# Mutating a minibinder against an N-acetyltransferase domain-containing protein

The target is an N-acetyltransferase domain-containing protein from Microbacteriaceae.

Target sequence: MTDQTGDSGQTGDSGPEPTGNTVDVRDNPGEQRFEAWFGGELAGIAFYQLQAGQLTFTHTEVQPGFEGHGIGGALANGALTAARASGAPVVPLCPFIADYIRKHPAFLDLVPGPVQKRLEL

Starting binder sequence: QTARERLALQFVRALLGYAKSPRLFRQTSELFAELFGGEEEARRIRARFGDPELRARFRRAARSGDFEEFERALQ

This is the structural model for those sequences.
Amino acid sequence: MTDQTGDSGQTGDSGPEPTGNTVDVRDNPGEQRFEAWFGGELAGIAFYQLQAGQLTFTHTEVQPGFEGHGIGGALANGALTAARASGAPVVPLCPFIADYIRKHPAFLDLVPGPVQKRLEL
Amino acid sequence: QTARERLALQFVRALLGYAKSPRLFRQTSELFAELFGGEEEARRIRARFGDPELRARFRRAARSGDFEEFERALQ
Repeated sequence: MTDQTGDSGQTGDSGPEPTGNTVDVRDNPGEQRFEAWFGGELAGIAFYQLQAGQLTFTHTEVQPGFEGHGIGGALANGALTAARASGAPVVPLCPFIADYIRKHPAFLDLVPGPVQKRLEL
Repeated sequence: QTARERLALQFVRALLGYAKSPRLFRQTSELFAELFGGEEEARRIRARFGDPELRARFRRAARSGDFEEFERALQ
């Protein structure tokens, strides 16, 4: 009875379980985008242009398979929070970010007044 | 792919989200041109968004990051 090499238990790998109960938002300046990571996978992207200290958001995507996990909202919140921390004014040309600001007016002060008027924020 | 080409793709990406809002479509187009230049290119892109076939090609190019397809659609 020498089952000691048998530390090869049949315990299942838990690798593919979607375990991301939180969304981790990161800035990727090399690619000019904020990234939302969920369960260790890239789940969402908010593209931007940084020019003269101003952040202009142009497009937001939630990756296939990640719909319904609040990825877009977390991404917008994380990106706008980072913009506030850096002191960057925000121009939300991206409709998702613009709509997020309409629903969360605490971020309105990031947007220059003339831009607020033109984008009907 | 140049910085300007990447910017043009991001511009198209922004406009695709405003297909149902003519005022916001126009304001977005004008703001982009004011901030980044390229008023003639922005005008050409905007004019072509009225054609459903060209808009679909813009959408495909924007999703894939395919600047060559974007240029073909813009011609």

All structures and binding effects described here are computed predictions, not measurements.

## 1. L to W at position 31

Changing L to W at position 31, in the binder's second helix, is predicted to diminish binding sharply. In the starting design, which is the first parent, L31 rests against the target's L93, R118 and L119. With W there, the binder cannot be placed reliably on the target. A likely reason is that the rigid double ring needs more room than this largely hydrophobic patch offers. The parent keeps L31.

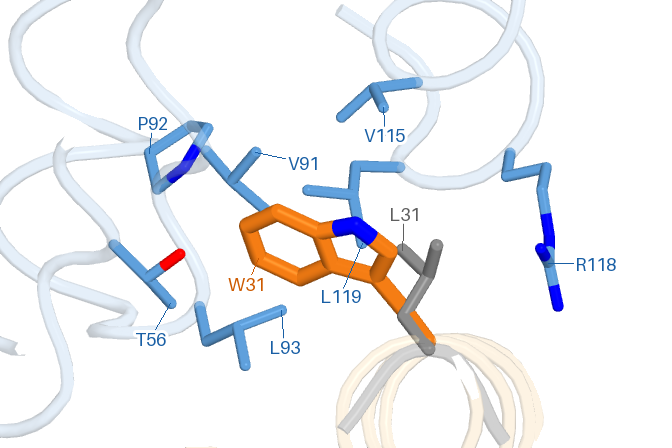
L (gray) to W (orange) at position 31, overlaid on the parent's pose, with target residues including L93, R118 and L119 in blue. Here and below, any dashes link polar atoms that lie close in one sampled model; the text follows the consensus of the predictions, so the two can differ.

## 2. L to F at position 31

The mutation of L to F at position 31 is also predicted to diminish binding greatly. F is smaller than W, yet this design too has no dependable bound arrangement. Hydrophobicity alone seems insufficient beside the target's L93, R118 and L119, where a flat ring may fit poorly in the space an aliphatic chain fills. The mutation is dropped.

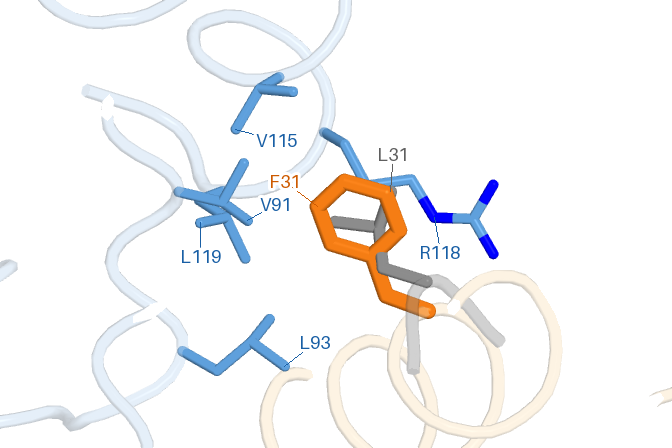
L to F at position 31, with the target's V91, L93, V115, R118 and L119.

## 3. Q to M at position 27

One helical turn earlier, Q to M at position 27 is predicted to diminish binding severely. The parent's Q27 lies against the target's R118 and hydrogen-bonds to it. M is similar in size but nonpolar, and it leaves the binder's placement uncertain, so there are no new contacts to interpret. A sizeable greasy side chain may be unwelcome next to that charged target residue. Q27 stays.

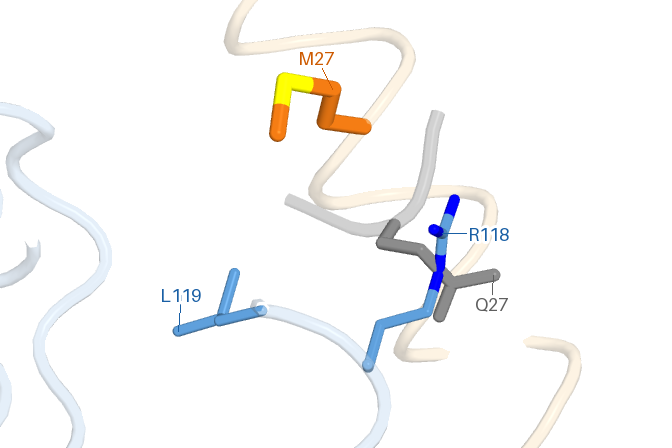
Q to M at position 27, beside the target's R118 and L119.

## 4. E to V at position 34

This design changes E to V at position 34, further along helix 2, and is predicted to diminish binding by a wide margin. The parent's E34 forms a salt bridge with the target's R118, as does its E30. V cannot pair with a charge, and no trustworthy complex emerges. The missing salt bridge may be responsible, although V, which branches close to the backbone, is also less suited to a helix. The parent is unchanged.

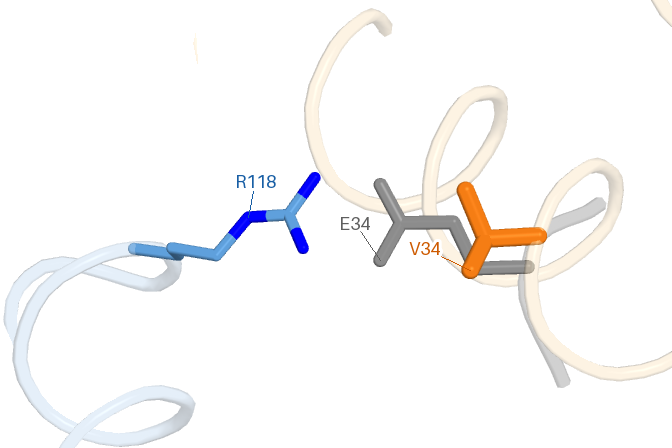
E to V at position 34, overlaid on the parent's pose, with the target's R118.

## 5. F to E at position 36

Mutating F to E at position 36, also in helix 2, is predicted to diminish binding. The parent's ring lies on Q49 and T56 in the target's strands. E36 gives up that packing and makes a backbone hydrogen bond with the target's Q51, which the binder's L35 now touches too. These additions apparently fail to make up for the ring, perhaps because a surface hydrogen bond largely replaces one already made with water. F36 is retained.

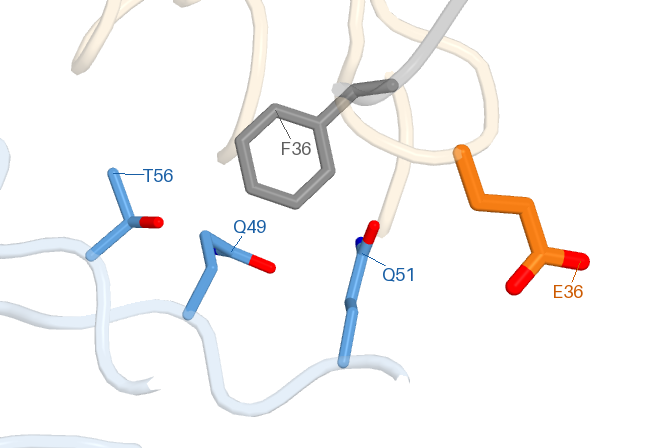
F to E at position 36, with the target's Q49, Q51 and T56.

## 6. S to R at position 21

In the loop between the binder's first two helices, S to R at position 21 is predicted to boost binding. S21 has no consistent contact with the target, whereas the longer R21 reaches D99 on a target helix and forms a salt bridge. It also comes near the target's positively charged R102, but the attraction appears to outweigh that repulsion. An idle position can be useful in this way, since it has no existing contact to sacrifice. This design becomes the parent.

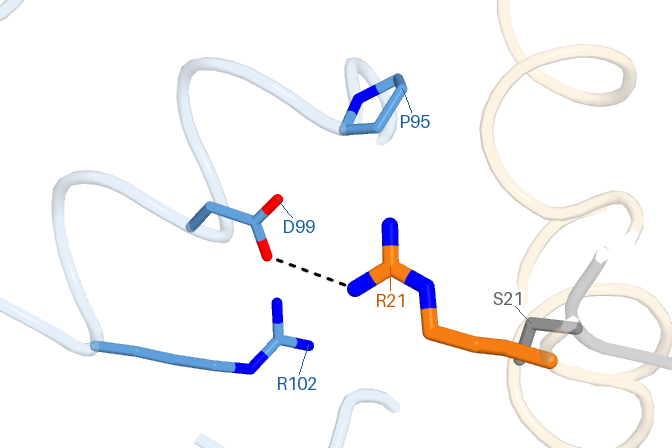
S to R at position 21, with the target's P95, D99 and R102.

## 7. Q to F at position 27

Made in the new parent, Q to F at position 27 is predicted to diminish binding strongly. Q27 offers the target's R118 both packing and a hydrogen bond, while the F27 design settles into no convincing position on the target. The result echoes M and supports the inference that large nonpolar side chains suit this site badly. The mutation is discarded.

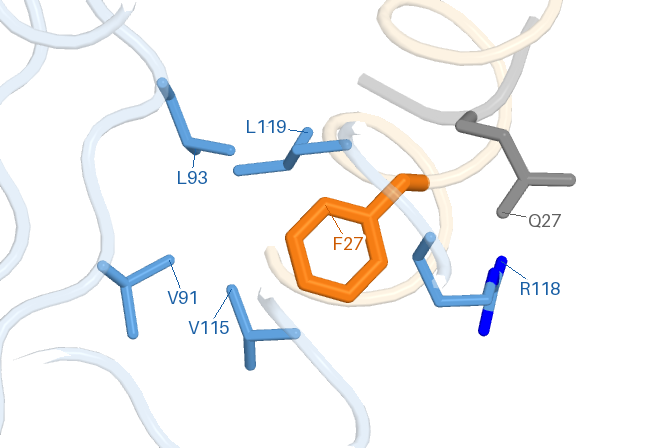
Q to F at position 27, with target residues including L93, R118 and L119.

## 8. L to E at position 7

In helix 1, L to E at position 7 is predicted to diminish binding substantially. L7 sits against the target's Q49, which E7 only grazes, and the binder's Q10 loses its packing with the target's H59. Although Q is polar at its tip, its carbon chain can support a hydrophobic neighbour. A carboxylate probably prefers water to that surface, loosening this stretch of the helix. L7 remains.

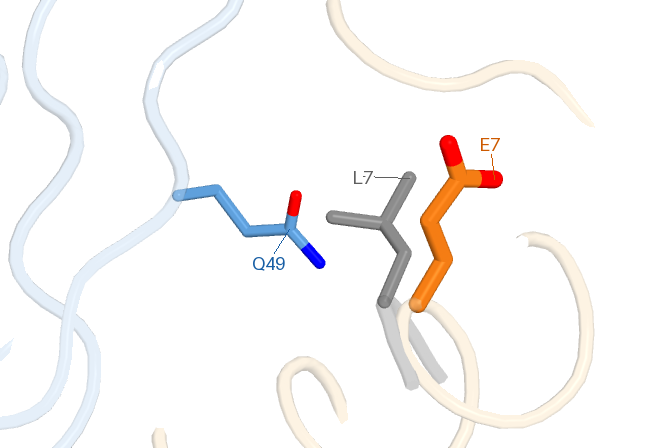
L to E at position 7, with the parent overlaid on the new pose beside the target's Q49.

## 9. Q to A at position 27

Trimming Q to A at position 27 is predicted to leave binding about the same. A27 still touches the target's R118, but the hydrogen bond disappears, as does packing between the binder's R23 and the target's E120. That hydrogen bond therefore seems dispensable, and the trouble with M and F more likely comes from the nonpolar bulk they bring. With no clear gain, the parent keeps Q27.

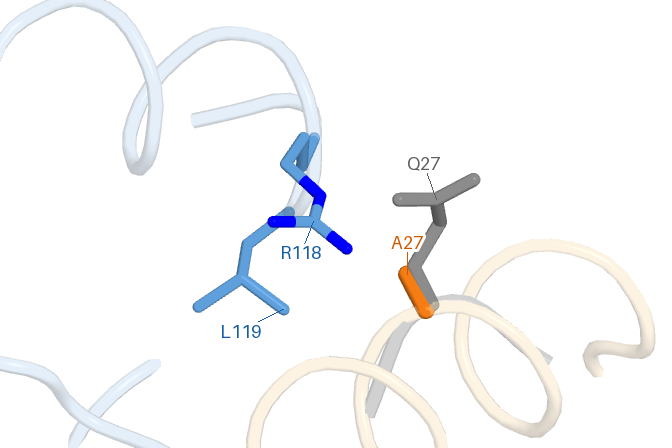
Q to A at position 27, next to the target's R118 and L119.

## 10. F to L at position 32

The mutation of F to L at position 32, in helix 2, is predicted to diminish binding steeply. Both side chains contact the target's L93, so the visible differences lie elsewhere. The binder's L35 gains contact with the target's V91, but its Q10 comes away from the target's H59, and its R21 loses the salt bridge to the target's D99. Such scattered changes suggest that the ring helps set how the whole binder sits. F32 is kept.

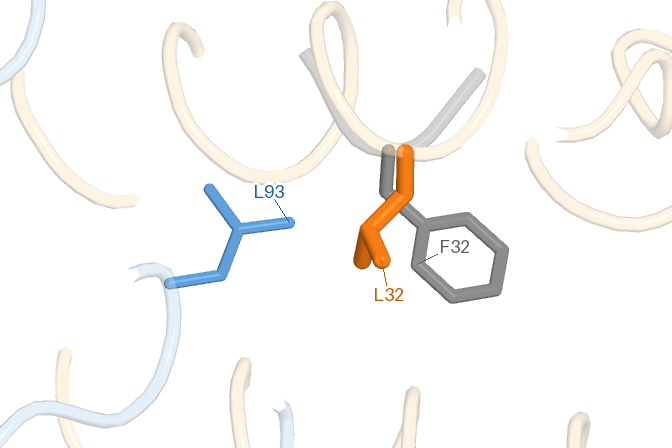
F to L at position 32, with the target's L93.

## 11. Q to R at position 27

Predicted binding holds roughly steady with Q to R at position 27. R27 stays against the target's R118, hydrogen-bonds to its backbone and adds a salt bridge with the target's E120. Meanwhile, the binder's Q10 and L31 lose their packing with the target's H59 and R118, respectively, so gains and losses may cancel. Because a long charged side chain is tolerated, size alone is unlikely to explain M and F. The parent stands.

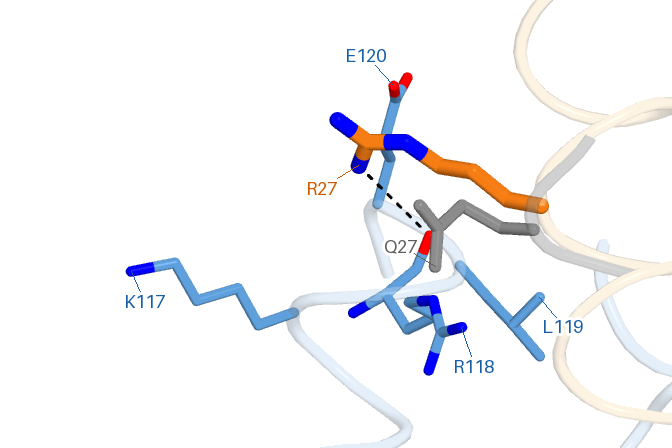
Q to R at position 27, with the target's K117, R118, L119 and E120.

## 12. Y to L at position 18 and L to E at position 31

Together, Y to L at position 18 and L to E at position 31 are predicted to diminish binding drastically. In the parent, Y18 of helix 1 leans on the target's P95 and hydrogen-bonds to the backbone of the target's L93, while L31 meets the target's L93, R118 and L119. The new design has no well-defined binding mode. L18 lacks the hydroxyl of Y, and E31 brings a charge to a mostly nonpolar patch. Either could be costly, but this design cannot separate them. Neither is carried forward.

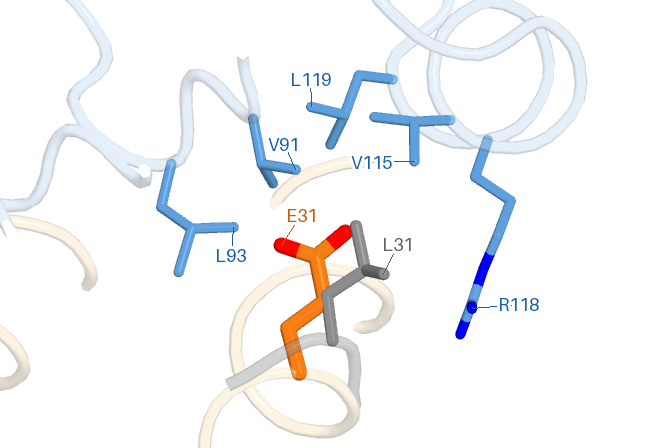
L to E at position 31, overlaid on the parent's pose, with target residues including L93, R118 and L119.

## 13. R to A at position 13

Shortening R to A at position 13, in helix 1, is predicted to boost binding. A13 touches the target's H59 as R13 does. Elsewhere, the binder's L31 picks up the target's V91, and its R23 loses packing against the target's E120. These contacts do not clearly explain the gain. Possibly A, which favors helices, supplies the useful contact without a long flexible chain that must be held in place. This design, carrying R21 and A13, is now the parent.

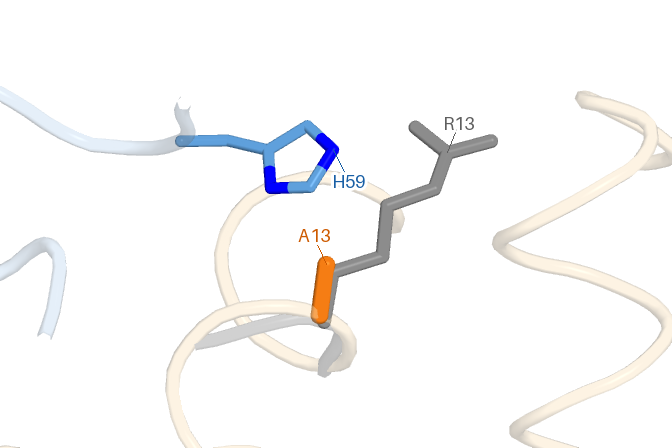
R to A at position 13, beside the target's H59.

## 14. G to F at position 38 and R to E at position 63

Pairing G to F at position 38 with R to E at position 63 is predicted to boost binding. The sites lie in helices 3 and 4, and neither makes lasting contact with the target before or after. At the interface, the binder's L7, Q10 and F32 gain packing against the target's T58, while its L31 lets go of the target's V91. The effect is presumably indirect, perhaps through the arrangement of the binder's helices, and cannot be assigned to either mutation alone. Both pass into the parent.

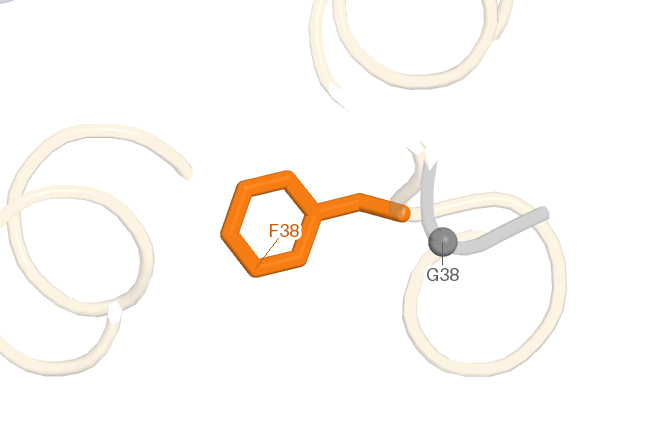
G to F at position 38, with no target residue near enough to be drawn.

## 15. L to M at position 31

Little change in binding is predicted for L to M at position 31. M31 preserves the contacts with the target's L93, R118 and L119 and extends to its V115, while the binder's Q10 loses packing with the target's T58. A flexible nonpolar chain seems able to adapt to this patch in a way the rings of W and F cannot. The longer reach brings no clear advantage, so L31 stays.

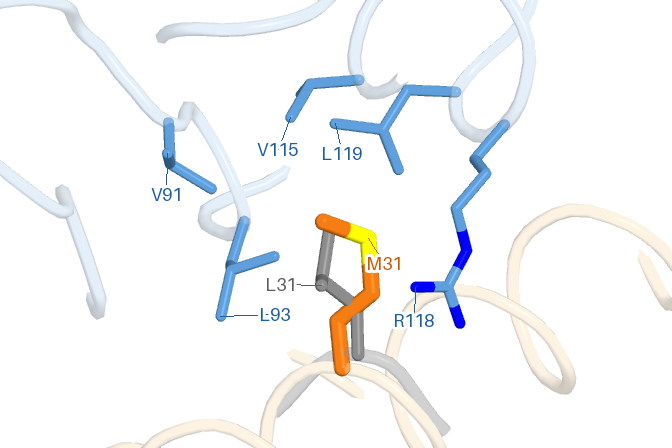
L to M at position 31, with the target's V91, L93, V115, R118 and L119.

## 16. T to V at position 28 and L to M at position 31

Combining T to V at position 28 with L to M at position 31 is predicted to leave binding essentially unchanged. In helix 2 of the parent, T28 rests on the target's L93, whereas V28 only brushes the target's L93 and L119. M31 again adds the target's V115 to the contacts made by L. Since M31 alone is neutral, replacing the hydroxyl of T with a methyl group appears to matter little here. Neither mutation is adopted.

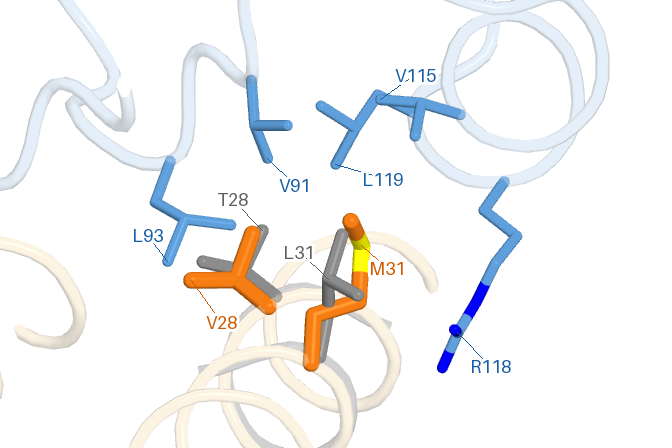
T to V at position 28 and L to M at position 31, with target residues including L93, V115 and L119.

## The resulting binder

The best design overall is design 14. It carries R to A at position 13, S to R at position 21, G to F at position 38 and R to E at position 63. Together these are predicted to boost binding greatly over the starting design, and the interface is modelled with confidence.

Final binder sequence: QTARERLALQFVAALLGYAKRPRLFRQTSELFAELFGFEEEARRIRARFGDPELRARFRRAAESGDFEEFERALQ

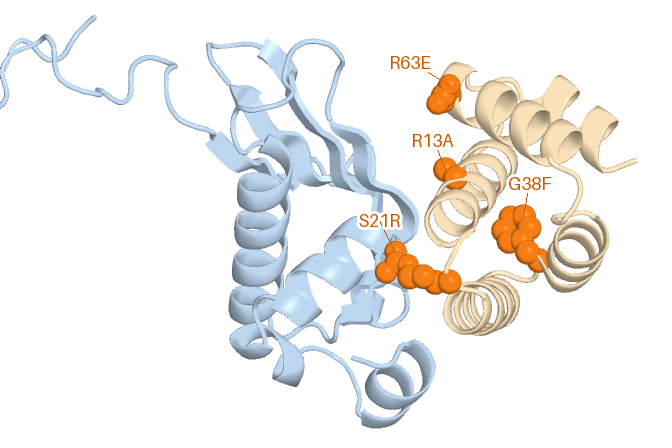
The whole final complex, with the target in pale blue, the binder in pale orange and the side chains that differ from the start as orange spheres.

## What this target wants from a binder

The predictions favor well-fitted hydrophobic packing between binder helix 2 and the target's L93 and L119. Binder position 31 does best with L or M and poorly with aromatic rings, whereas position 32 prefers F to L. Position 28 accepts T or, at least alongside M31, V.

Around this patch, the favored binder complements the target's charges. Its E30 and E34 pair with the target's R118, its R23 with the target's E120, and its R21 with the target's D99. Of these binder positions, only 21 and 34 are tested directly, and both favor the charged residue. Position 27 tolerates Q, A or R, but large nonpolar residues such as M and F are best avoided.

Along the target's strands, the predictions favor the binder's nonpolar L7 and F36 against the target's Q49, T56 and T58, and disfavor E at either position. Helix 1 also supplies hydrogen bonds, from Q10 to the target's T58 and from Y18 to the backbone of the target's L93, though neither binder residue is mutated on its own. Beside the target's H59, a small A at binder position 13 is preferred to R. Away from the interface, the predictions favor keeping the binder's F38 and E63 as a pair.